# Notebook: a nanobody against a YpoC-like domain protein

The target was a YpoC-like domain-containing protein from Macrococcus, and the sequence below may be only one domain of it. The binder was a nanobody of 115 residues, numbered here straight along the chain. Structures and outcomes alike were computed: each verdict reflects how good the interface was predicted to be, and no experiment stands behind it.

Target sequence: MQAEEWFSMKETELDKLADSKHLHQEEGVQLIAEYRIALLEMMFEINDRRTVNLSELSELEYKPLNVVERVDYFSQNKFHFMRYQQMKTMRQELKKLKAVMEIRKKRKI

Starting binder sequence: EVQLVESGGGLVQTGDSLRLSCAASGSILSIGEPAWFRQAPGKQRELVARVKSDGSTEYADFAKVRFTISRDTAKQTVYLQMSSLRPEDTAVYYCAVGFFNFSYWGQGTQVTVSS

Backbone model:
């Protein structure tokens, strides 16, 4: 499954829970954890890194601003609505970074 | 943070059985797709077995008859049961998990099969 399809499916489900104020419940907390783990997988894939390693966040060539602090915030098991909204924001930043990376790869050929 | 720790490797003889375990921190084995990979000296890392999102399993040809992958989400552990081991099974065995790629890896456990 491609990353965009995966995120679109999960966001549909998570947005329903957010709108009904159910993100704090077991299903919402589980889906937020899935989203966070997949977001990190996408970030490292964009940088051609085989393995997700949080100690390498500051070293990534294609990274969001304040990535270390923001990822630390996402890892806390609280503030579920706010951290989900901020994770969606970071997903959009990663889409732009992937586009930049793909342009640079074409130019090097 | 996701951590995967393999155990159960060691030195065994041809024909022996061995069960590898992979302990995962957090809830990743409830939500991701686990797999076992192996890497022999001088060779590329290769898939041994995986559990797909629909619950079905996939095995490399060399593993289809002799190896079984299973998981216990309550214990956050994935297993590789290996039987009828052969010297060519000698390798470092890695546990891995991911959603659309295998991006979370353990450190590996050595399996050595003597003739």
């Amino acid at each position: 499954m491609q990353a965009e399809e995966w995120f679109s499916m999960k966001e549909t489900e998570l947005d329903k829970l957010a709108d009904s104020k159910h993100l704090h419940q077991e299903e919402g907390v589980q889906l937020i954890a899935e989203y966070r783990i997949a977001l990190l997988e996408m970030m490292f894939e964009i940088n051609d890194r085989r393995t997700v390693n949080l100690s390498e966040l500051s070293e990534l060539e294609y990274k969001p601003l304040n990535v270390v602090e923001r990822v630390d915030y996402f890892s806390q098991n609280k503030f579920h609505f706010m951290r989900y909204q901020q994770m969606k924001t970071m997903r959009q930043e990663l889409k732009k970074l992937k586009a930049v990376m793909e342009i640079r790869k074409k130019r090097k050929i | 943070e996701v951590q995967l720790v393999e155990s159960g490797g060691g030195l065994v003889q041809t024909g022996d059985s061995l069960r590898l375990s992979c302990a995962a921190s957090g809830s990743i084995l409830s939500i991701g797709e686990p797999a076992w990979f192996r890497q022999a000296p001088g060779k590329q890392r290769e898939l041994v077995a995986r559990v797909k999102s629909d619950g079905s399993t996939e095995y490399a040809d060399f593993a289809k008859v002799r190896f079984t992958i299973s998981r216990d989400t309550a214990k956050q552990t994935v297993y590789l049961q290996m039987s009828s081991l052969r010297p060519e099974d000698t390798a470092v065995y890695y546990c891995a998990v991911g959603f659309f790629n295998f991006s979370y890896w353990g450190q590996g456990t050595q399996v050595t099969v003597s003739s």

The site was a helical surface with a loop beside it. Its greasy part included the target's Trp6, Phe7, Ile37, Ala38 and Leu54. Acidic residues, Glu34, Glu41 and Glu45, lay among these, and the loop ran from Arg49 to Val52.

The starting binder met this surface mainly through its third CDR loop. Phe99 sat against the target's Trp6, Glu34, Ile37 and Ala38, while Phe100 reached Ala3, Trp6, Phe7, Ala38 and Glu41. The backbones of Phe99, Phe100 and Asn101 hydrogen-bonded to the target's Glu41. Ser103 also bonded to Glu41, and its backbone paired with that of the target's Val52. Tyr104 touched Ile37 and Val52. From the first CDR loop, Ile28 and Ile31 added lighter contacts.

## 1. Serine 103 to glutamate

With serine 103 changed to glutamate, the binder appeared to underperform the best design so far, by prediction. The old serine was small and hydrogen-bonded to the target's Glu41. Glutamate is larger and brings a negative charge close to that acidic residue, a likely burden. The model gave no reliable placement for the new side chain, so its contacts could not be read. The starting design stayed in place.

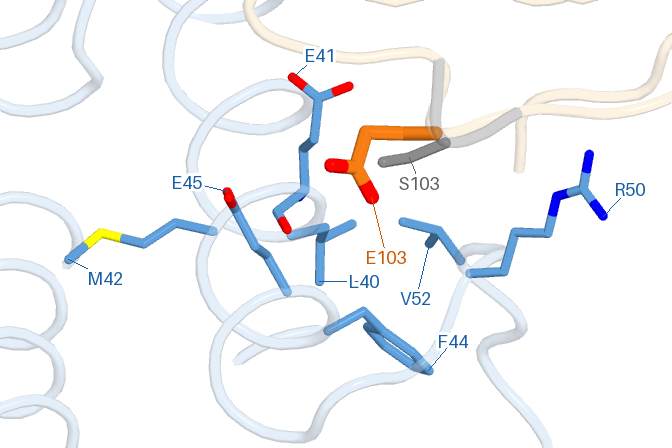
Serine 103 to glutamate, laid onto the earlier design's pose, with the old side chain gray, the new one orange and target residues including Glu41, Arg50 and Val52 blue. Dashes in these pictures mark polar contacts in a single prediction; only those that persist from model to model count as bonds in the text.

## 2. Serine 103 to lysine

If we introduce serine 103 to lysine, what we see is looser binding, as predicted. This change reversed the charge at the same spot, beside the target's Glu41, yet the candidate still ranked below the best design so far. Charge alone therefore seems a poor explanation for both results; the bulk shared by the two replacements may matter more. The pose was again too uncertain to show what lysine did. The starting design was kept.

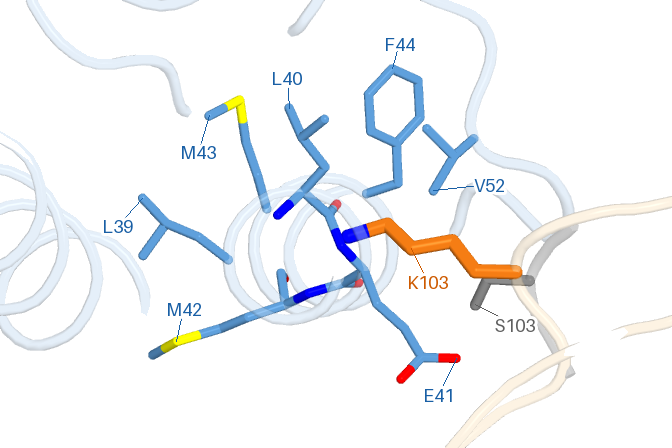
Serine 103 to lysine, laid onto the earlier design's pose, with target residues including Glu41, Phe44 and Val52.

## 3. Isoleucine 31 to methionine, with serine 103 to asparagine

The entry for this pair listed its predicted effect on binding as unfavorable. Ile31, in the first CDR loop, had rested on the target's Gln30 and Glu34; Ser103 had held its bonds to Glu41 and Val52. Methionine is more flexible than isoleucine, and asparagine is bulkier than serine. Either could have cost something, but the changes came together and neither can be blamed. No trustworthy new contacts were available, and the starting design remained the best so far.

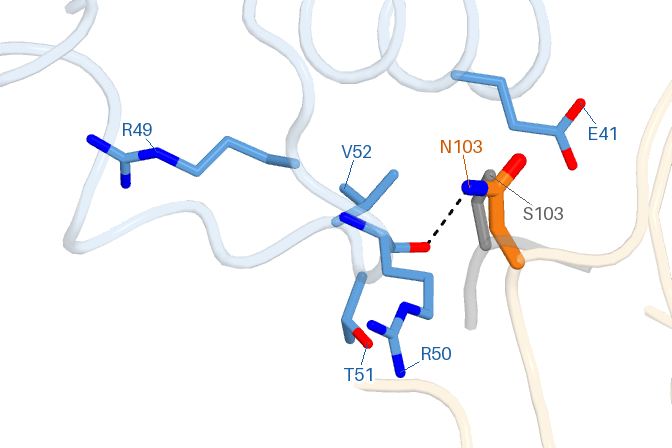
Serine 103 to asparagine, from the candidate that also carried isoleucine 31 to methionine, with the target's Glu41 and loop residues Arg49 to Val52.

## 4. Serine 103 to aspartate

The binder with serine 103 changed to aspartate was predicted to underperform the best design so far. Aspartate is shorter than glutamate but still places a negative charge near the target's Glu41, where serine had offered a neutral hydroxyl. Repulsion is a reasonable inference, though the uncertain pose could not confirm it. The starting design carried on.

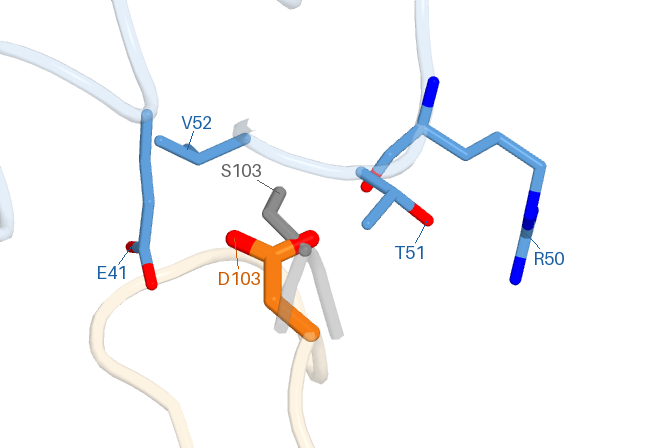
Serine 103 to aspartate, with the target's Glu41, Arg50, Thr51 and Val52.

## 5. Serine 103 to glutamine

The serine 103 to glutamine mutation compromised predicted affinity for the target. Glutamine is neutral and can hydrogen-bond, so polarity without charge was not enough to preserve the ranking. Its longer side chain may have fitted poorly where serine had sat against the target's Glu41. The model did not settle on a dependable arrangement, and the starting design was retained.

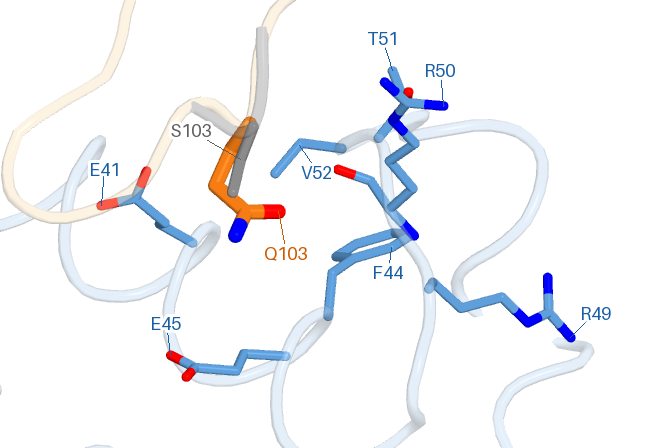
Serine 103 to glutamine, laid onto the earlier design's pose, with target residues including Glu41, Glu45, Arg50 and Val52.

## 6. Phenylalanine 100 to tyrosine

With phenylalanine 100 changed to tyrosine, the binder appeared to underperform the best design so far, again by prediction. Phe100 had lain against the target's Ala3, Trp6, Phe7, Ala38 and Glu41. Tyrosine keeps the aromatic ring but adds a polar hydroxyl, which may be unwelcome among such largely greasy neighbors. The new contacts could not be resolved with confidence. The starting design still stood.

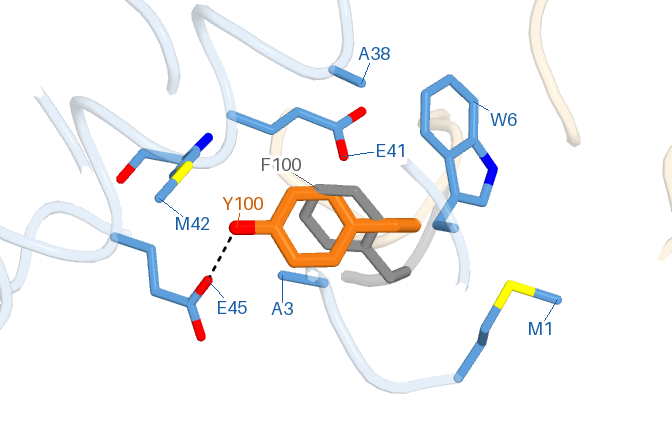
Phenylalanine 100 to tyrosine, with target residues including Ala3, Trp6, Ala38 and Glu41.

## 7. Serine 27 to isoleucine

If we introduce serine 27 to isoleucine, what we see is tighter binding, as predicted. Ser27, in the first CDR loop, had made only slight contact with the target's Gln30. Ile27 instead settled against the target's Ile37, a greasy side chain meeting another, which plausibly explains the gain. Nearby, the binder's Leu29 gained contact with Gln30, while Ile31 lost its contact with Glu34. This candidate became the best design so far, and isoleucine 27 was carried forward.

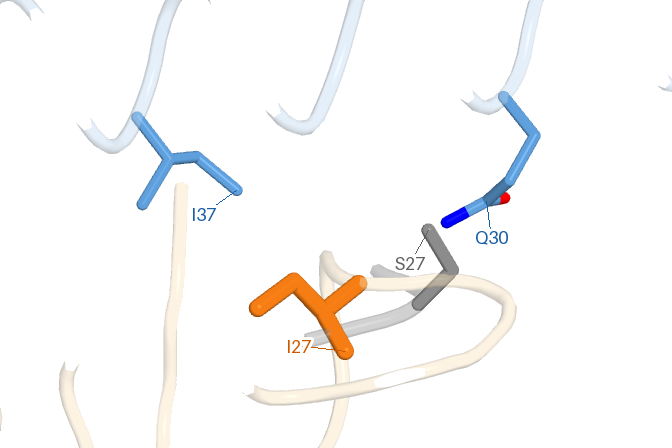
Serine 27 to isoleucine, with the target's Gln30 and Ile37.

## 8. Isoleucine 28 to leucine, with serine 103 to tyrosine

The entry for this pair listed its predicted effect on binding as strongly unfavorable. In the new best design, Ile28 had no lasting contact with the target, whereas Ser103 still bonded to Glu41 and Val52. Tyrosine is far larger than serine, so crowding there is a possible cause. The paired changes leave that unproven, and the pose was not dependable. The design with isoleucine 27 remained the best.

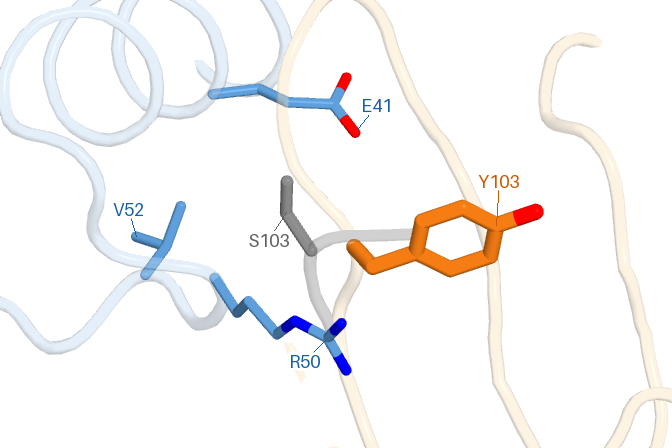
Serine 103 to tyrosine, from the candidate that also carried isoleucine 28 to leucine, laid onto the earlier design's pose, with the target's Glu41, Arg50 and Val52.

## 9. Glycine 98 to alanine, with phenylalanine 99 to tryptophan

The binder with these two changes was predicted to underperform the best design so far by a wide margin. Gly98 had only grazed the target's Glu41, but Phe99 was central, touching Trp6, Glu34, Ile37 and Ala38. Tryptophan is aromatic too, but larger, and may have overfilled the space. The added methyl at position 98 could also have contributed. With no firm pose, the two could not be separated, and the best design was unchanged.

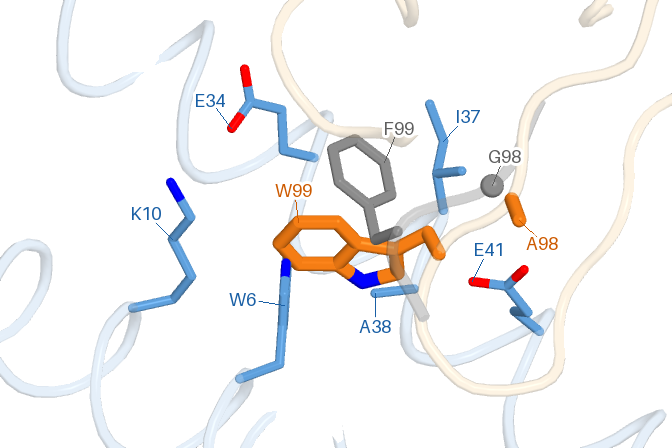
Glycine 98 to alanine and phenylalanine 99 to tryptophan, laid onto the earlier design's pose, with target residues including Trp6, Glu34, Ile37 and Glu41.

## 10. Glycine 98 to leucine, with serine 103 to glutamine

Together, these mutations sharply compromised predicted affinity for the target. Glutamine 103 had already ranked lower by itself in the starting design. Here it was joined by a bulky leucine in place of Gly98, which had barely met the target's Glu41. Added size at both positions may have disturbed the loop, but the separate costs are unknown and the new contacts were unclear. The design with isoleucine 27 was kept.

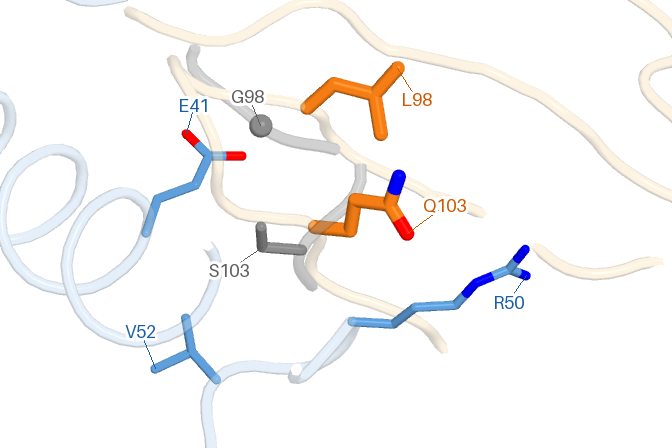
Glycine 98 to leucine and serine 103 to glutamine, laid onto the earlier design's pose, with the target's Glu41, Arg50 and Val52.

## 11. Isoleucine 27 to methionine, with serine 30 to asparagine

With both changes in place, the binder appeared to underperform the best design so far, according to the prediction. Ile27 had been resting on the target's Ile37, and Ser30 had lightly touched Gln30 and Glu34. Methionine is also greasy but more flexible, so it may hold that contact less well. Asparagine could equally have been the problem. The model offered no clear view of either, and isoleucine 27 stayed.

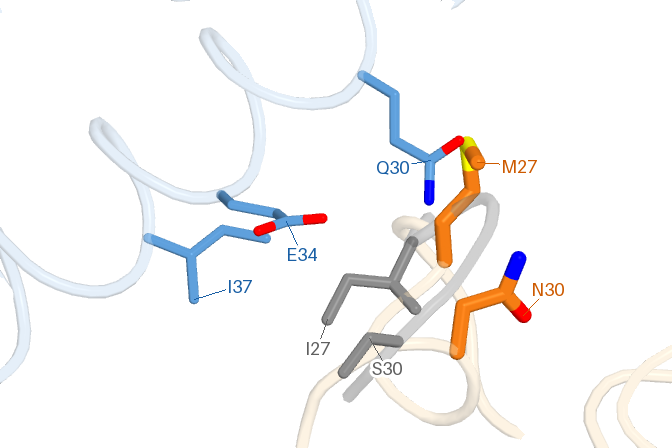
Isoleucine 27 to methionine and serine 30 to asparagine, with the target's Gln30, Glu34 and Ile37.

## 12. Glutamate 33 to lysine, with phenylalanine 99 to leucine

If we introduce this pair, what we see is looser binding, as predicted. This pose was clear enough to read. Leu99 kept every listed contact of Phe99: Trp6, Glu34, Ile37, Ala38 and the backbone bond to Glu41. Lys33 lost the slight touch that Glu33 had made with the target's Met1. Elsewhere, Ile31 regained Glu34, but Leu29 lost Gln30 and Ser103 lost its hydrogen bond to Glu41. Those losses fit the lower ranking, without showing which change caused them. The best design so far was unaltered.

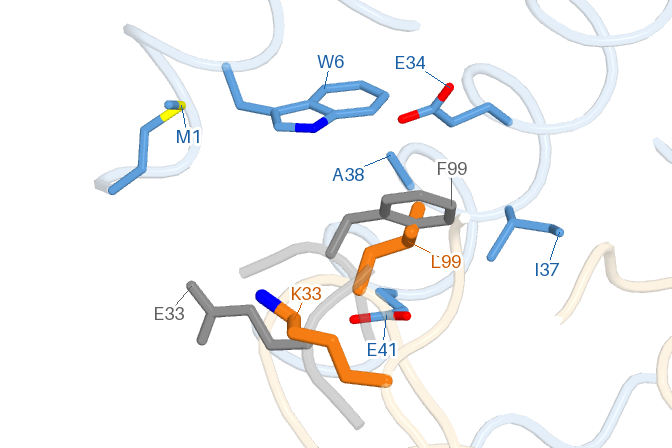
Glutamate 33 to lysine and phenylalanine 99 to leucine, with target residues including Met1, Trp6, Glu34, Ile37 and Glu41.

## 13. Serine 103 to threonine

The entry for serine 103 to threonine listed its predicted effect on binding as strongly unfavorable. Threonine keeps serine's hydroxyl and adds just one methyl group, so even modest extra bulk may be poorly tolerated beside the target's Glu41 and Val52. The contacts themselves could not be read reliably. Serine 103 was retained in the best design so far.

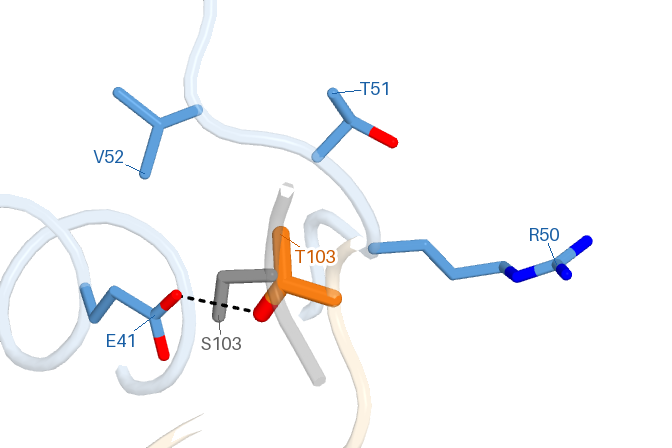
Serine 103 to threonine, with the target's Glu41, Arg50, Thr51 and Val52.

## 14. Phenylalanine 99 to leucine, with phenylalanine 102 to serine

The binder with these changes was predicted to underperform the best design so far by a large margin. Phe99 was a main greasy contact, while Phe102 only skimmed the target's Glu41 and Arg50. The pair removed two aromatic rings from the loop, a plausible loss, though the share due to each is unknown. No secure pose emerged, and the best design remained as it was.

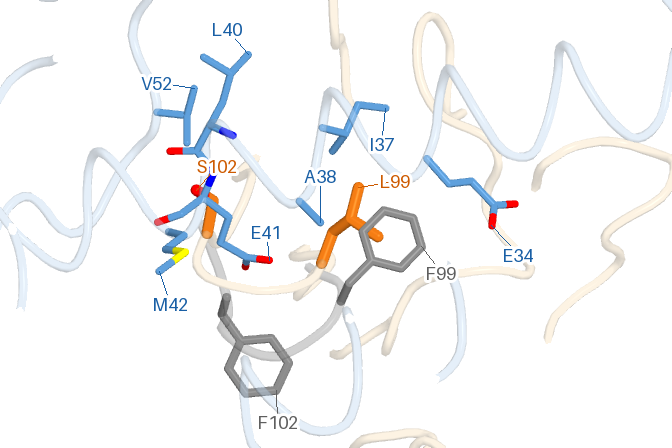
Phenylalanine 99 to leucine and phenylalanine 102 to serine, laid onto the earlier design's pose, with target residues including Glu34, Ile37, Ala38, Glu41 and Val52.

## 15. Leucine 29 to alanine, with glycine 98 to serine

Together, these mutations strongly boosted predicted affinity for the target. Neither new side chain made a lasting contact: Ala29 gave up Leu29's hold on Gln30, and Ser98 added nothing steady. Instead, the whole binder shifted. Ile31 gained Glu34 and Ile37, and the backbone of Phe102 bonded to Glu41. In exchange, Val2 lost Ile37, and the backbones of Phe99 and Phe100 lost their bonds to Glu41. The benefit seems to have come through the new pose, but it cannot be assigned to either change. Both were carried forward alongside isoleucine 27.

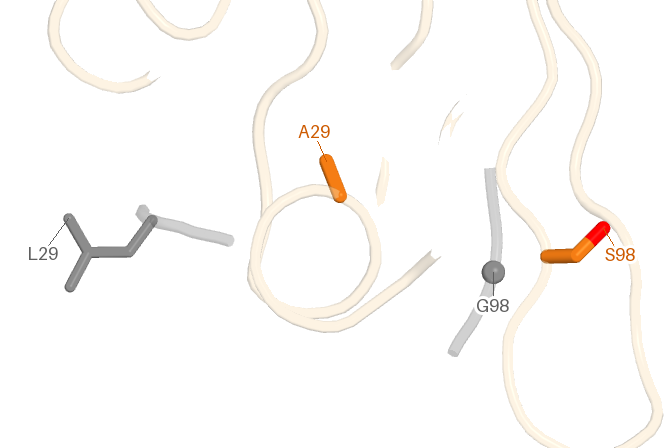
Leucine 29 to alanine and glycine 98 to serine, with the old binder laid onto the new pose and no target residue close enough to be drawn.

## 16. Phenylalanine 99 to valine, with phenylalanine 102 to lysine

With both changes in place, the binder appeared to underperform the best design so far by a wide predicted margin. In the shifted pose, Phe102 had become a broad contact, covering the target's Glu41, Phe44, Glu45, Arg50, Thr51 and Val52. Phe99 still covered Trp6, Glu34, Ile37 and Ala38. Losing two aromatic side chains probably hurt, though the pair hides their individual costs. The replacement contacts were uncertain, and the best design held.

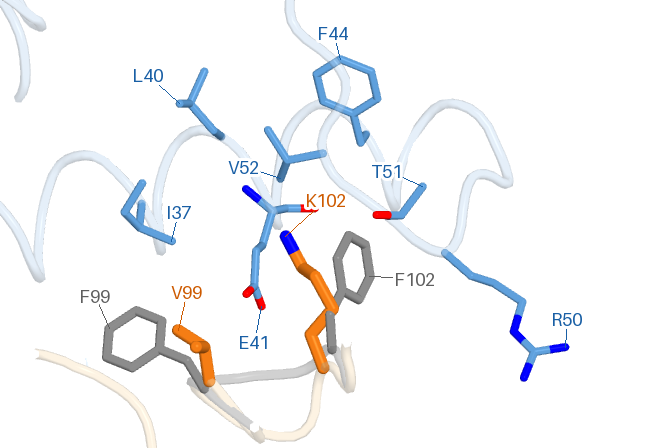
Phenylalanine 99 to valine and phenylalanine 102 to lysine, laid onto the earlier design's pose, with target residues including Ile37, Glu41, Phe44, Arg50 and Val52.

## 17. Phenylalanine 100 to tyrosine, in the shifted pose

If we introduce phenylalanine 100 to tyrosine here, what we see is much looser binding, as predicted. Phe100 still met the target's Ala3, Trp6, Phe7, Ala38 and Glu41. The same change had ranked lower in the starting design, so the added hydroxyl again looks like a poor match for this greasy pocket. The pose gave no firm detail, and phenylalanine 100 was kept.

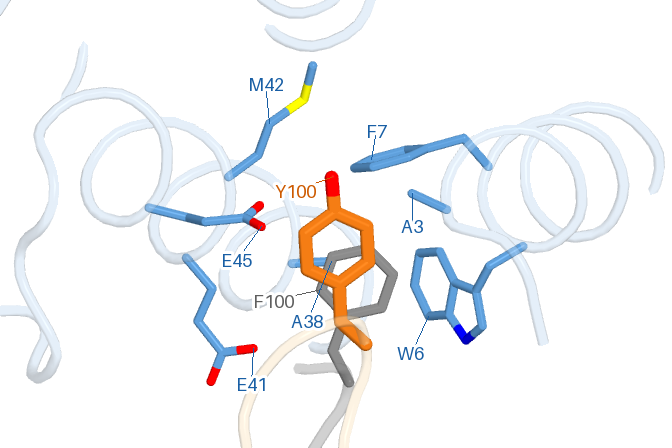
Phenylalanine 100 to tyrosine, with target residues including Ala3, Trp6, Phe7, Ala38 and Glu41.

## The best design

The best design overall was the candidate from entry 15, predicted to be far better than the start. It carried serine 27 to isoleucine, leucine 29 to alanine and glycine 98 to serine.

Best binder sequence: EVQLVESGGGLVQTGDSLRLSCAASGIIASIGEPAWFRQAPGKQRELVARVKSDGSTEYADFAKVRFTISRDTAKQTVYLQMSSLRPEDTAVYYCAVSFFNFSYWGQGTQVTVSS

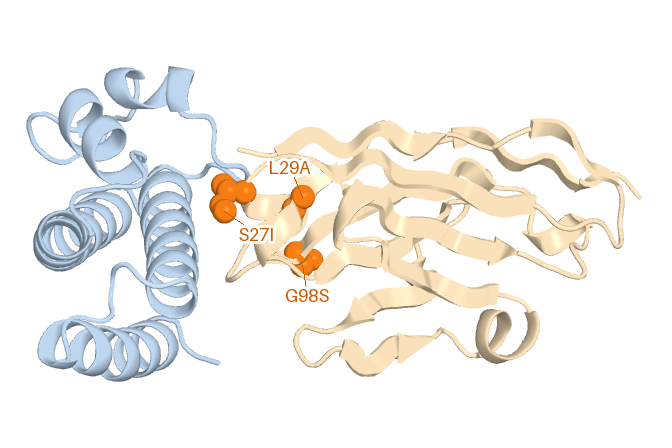
The whole final complex, with the target pale blue, the binder pale orange and the side chains that differ from the start shown as orange spheres.

## What this target wants from a binder

The predictions favor a greasy, aromatic third CDR loop. Phenylalanine at 100 has the clearest support: it fills the patch around the target's Trp6, Phe7 and Ala38, and tyrosine ranked lower there in both poses. Phenylalanine at 99 and 102 also looks worth keeping, but every replacement at those positions came with another change, so that advice is less certain.

At 103, small serine is favored. All replacements lost, including five different ones tested alone, whether charged, neutral or only slightly larger. In the first CDR loop, isoleucine at 27 suits the target's Ile37, with direct support from a single change. Isoleucine 31 joins that greasy contact in the final pose, though its replacement was never tested alone.

The target's Glu41 is a recurring anchor, met in the final design by the backbones of Asn101 and Phe102 and by the side chain of Tyr104. Glu1 also forms a salt bridge with the target's Arg36. Asn101, Tyr104 and Glu1 were never varied, so their importance is inferred from contacts alone.

Alanine 29 and serine 98 are best kept as a pair until tested separately. What the predictions advise against is extra bulk at 103 and a polar hydroxyl on the ring at 100; swapping out phenylalanine 99 or 102 also looks risky.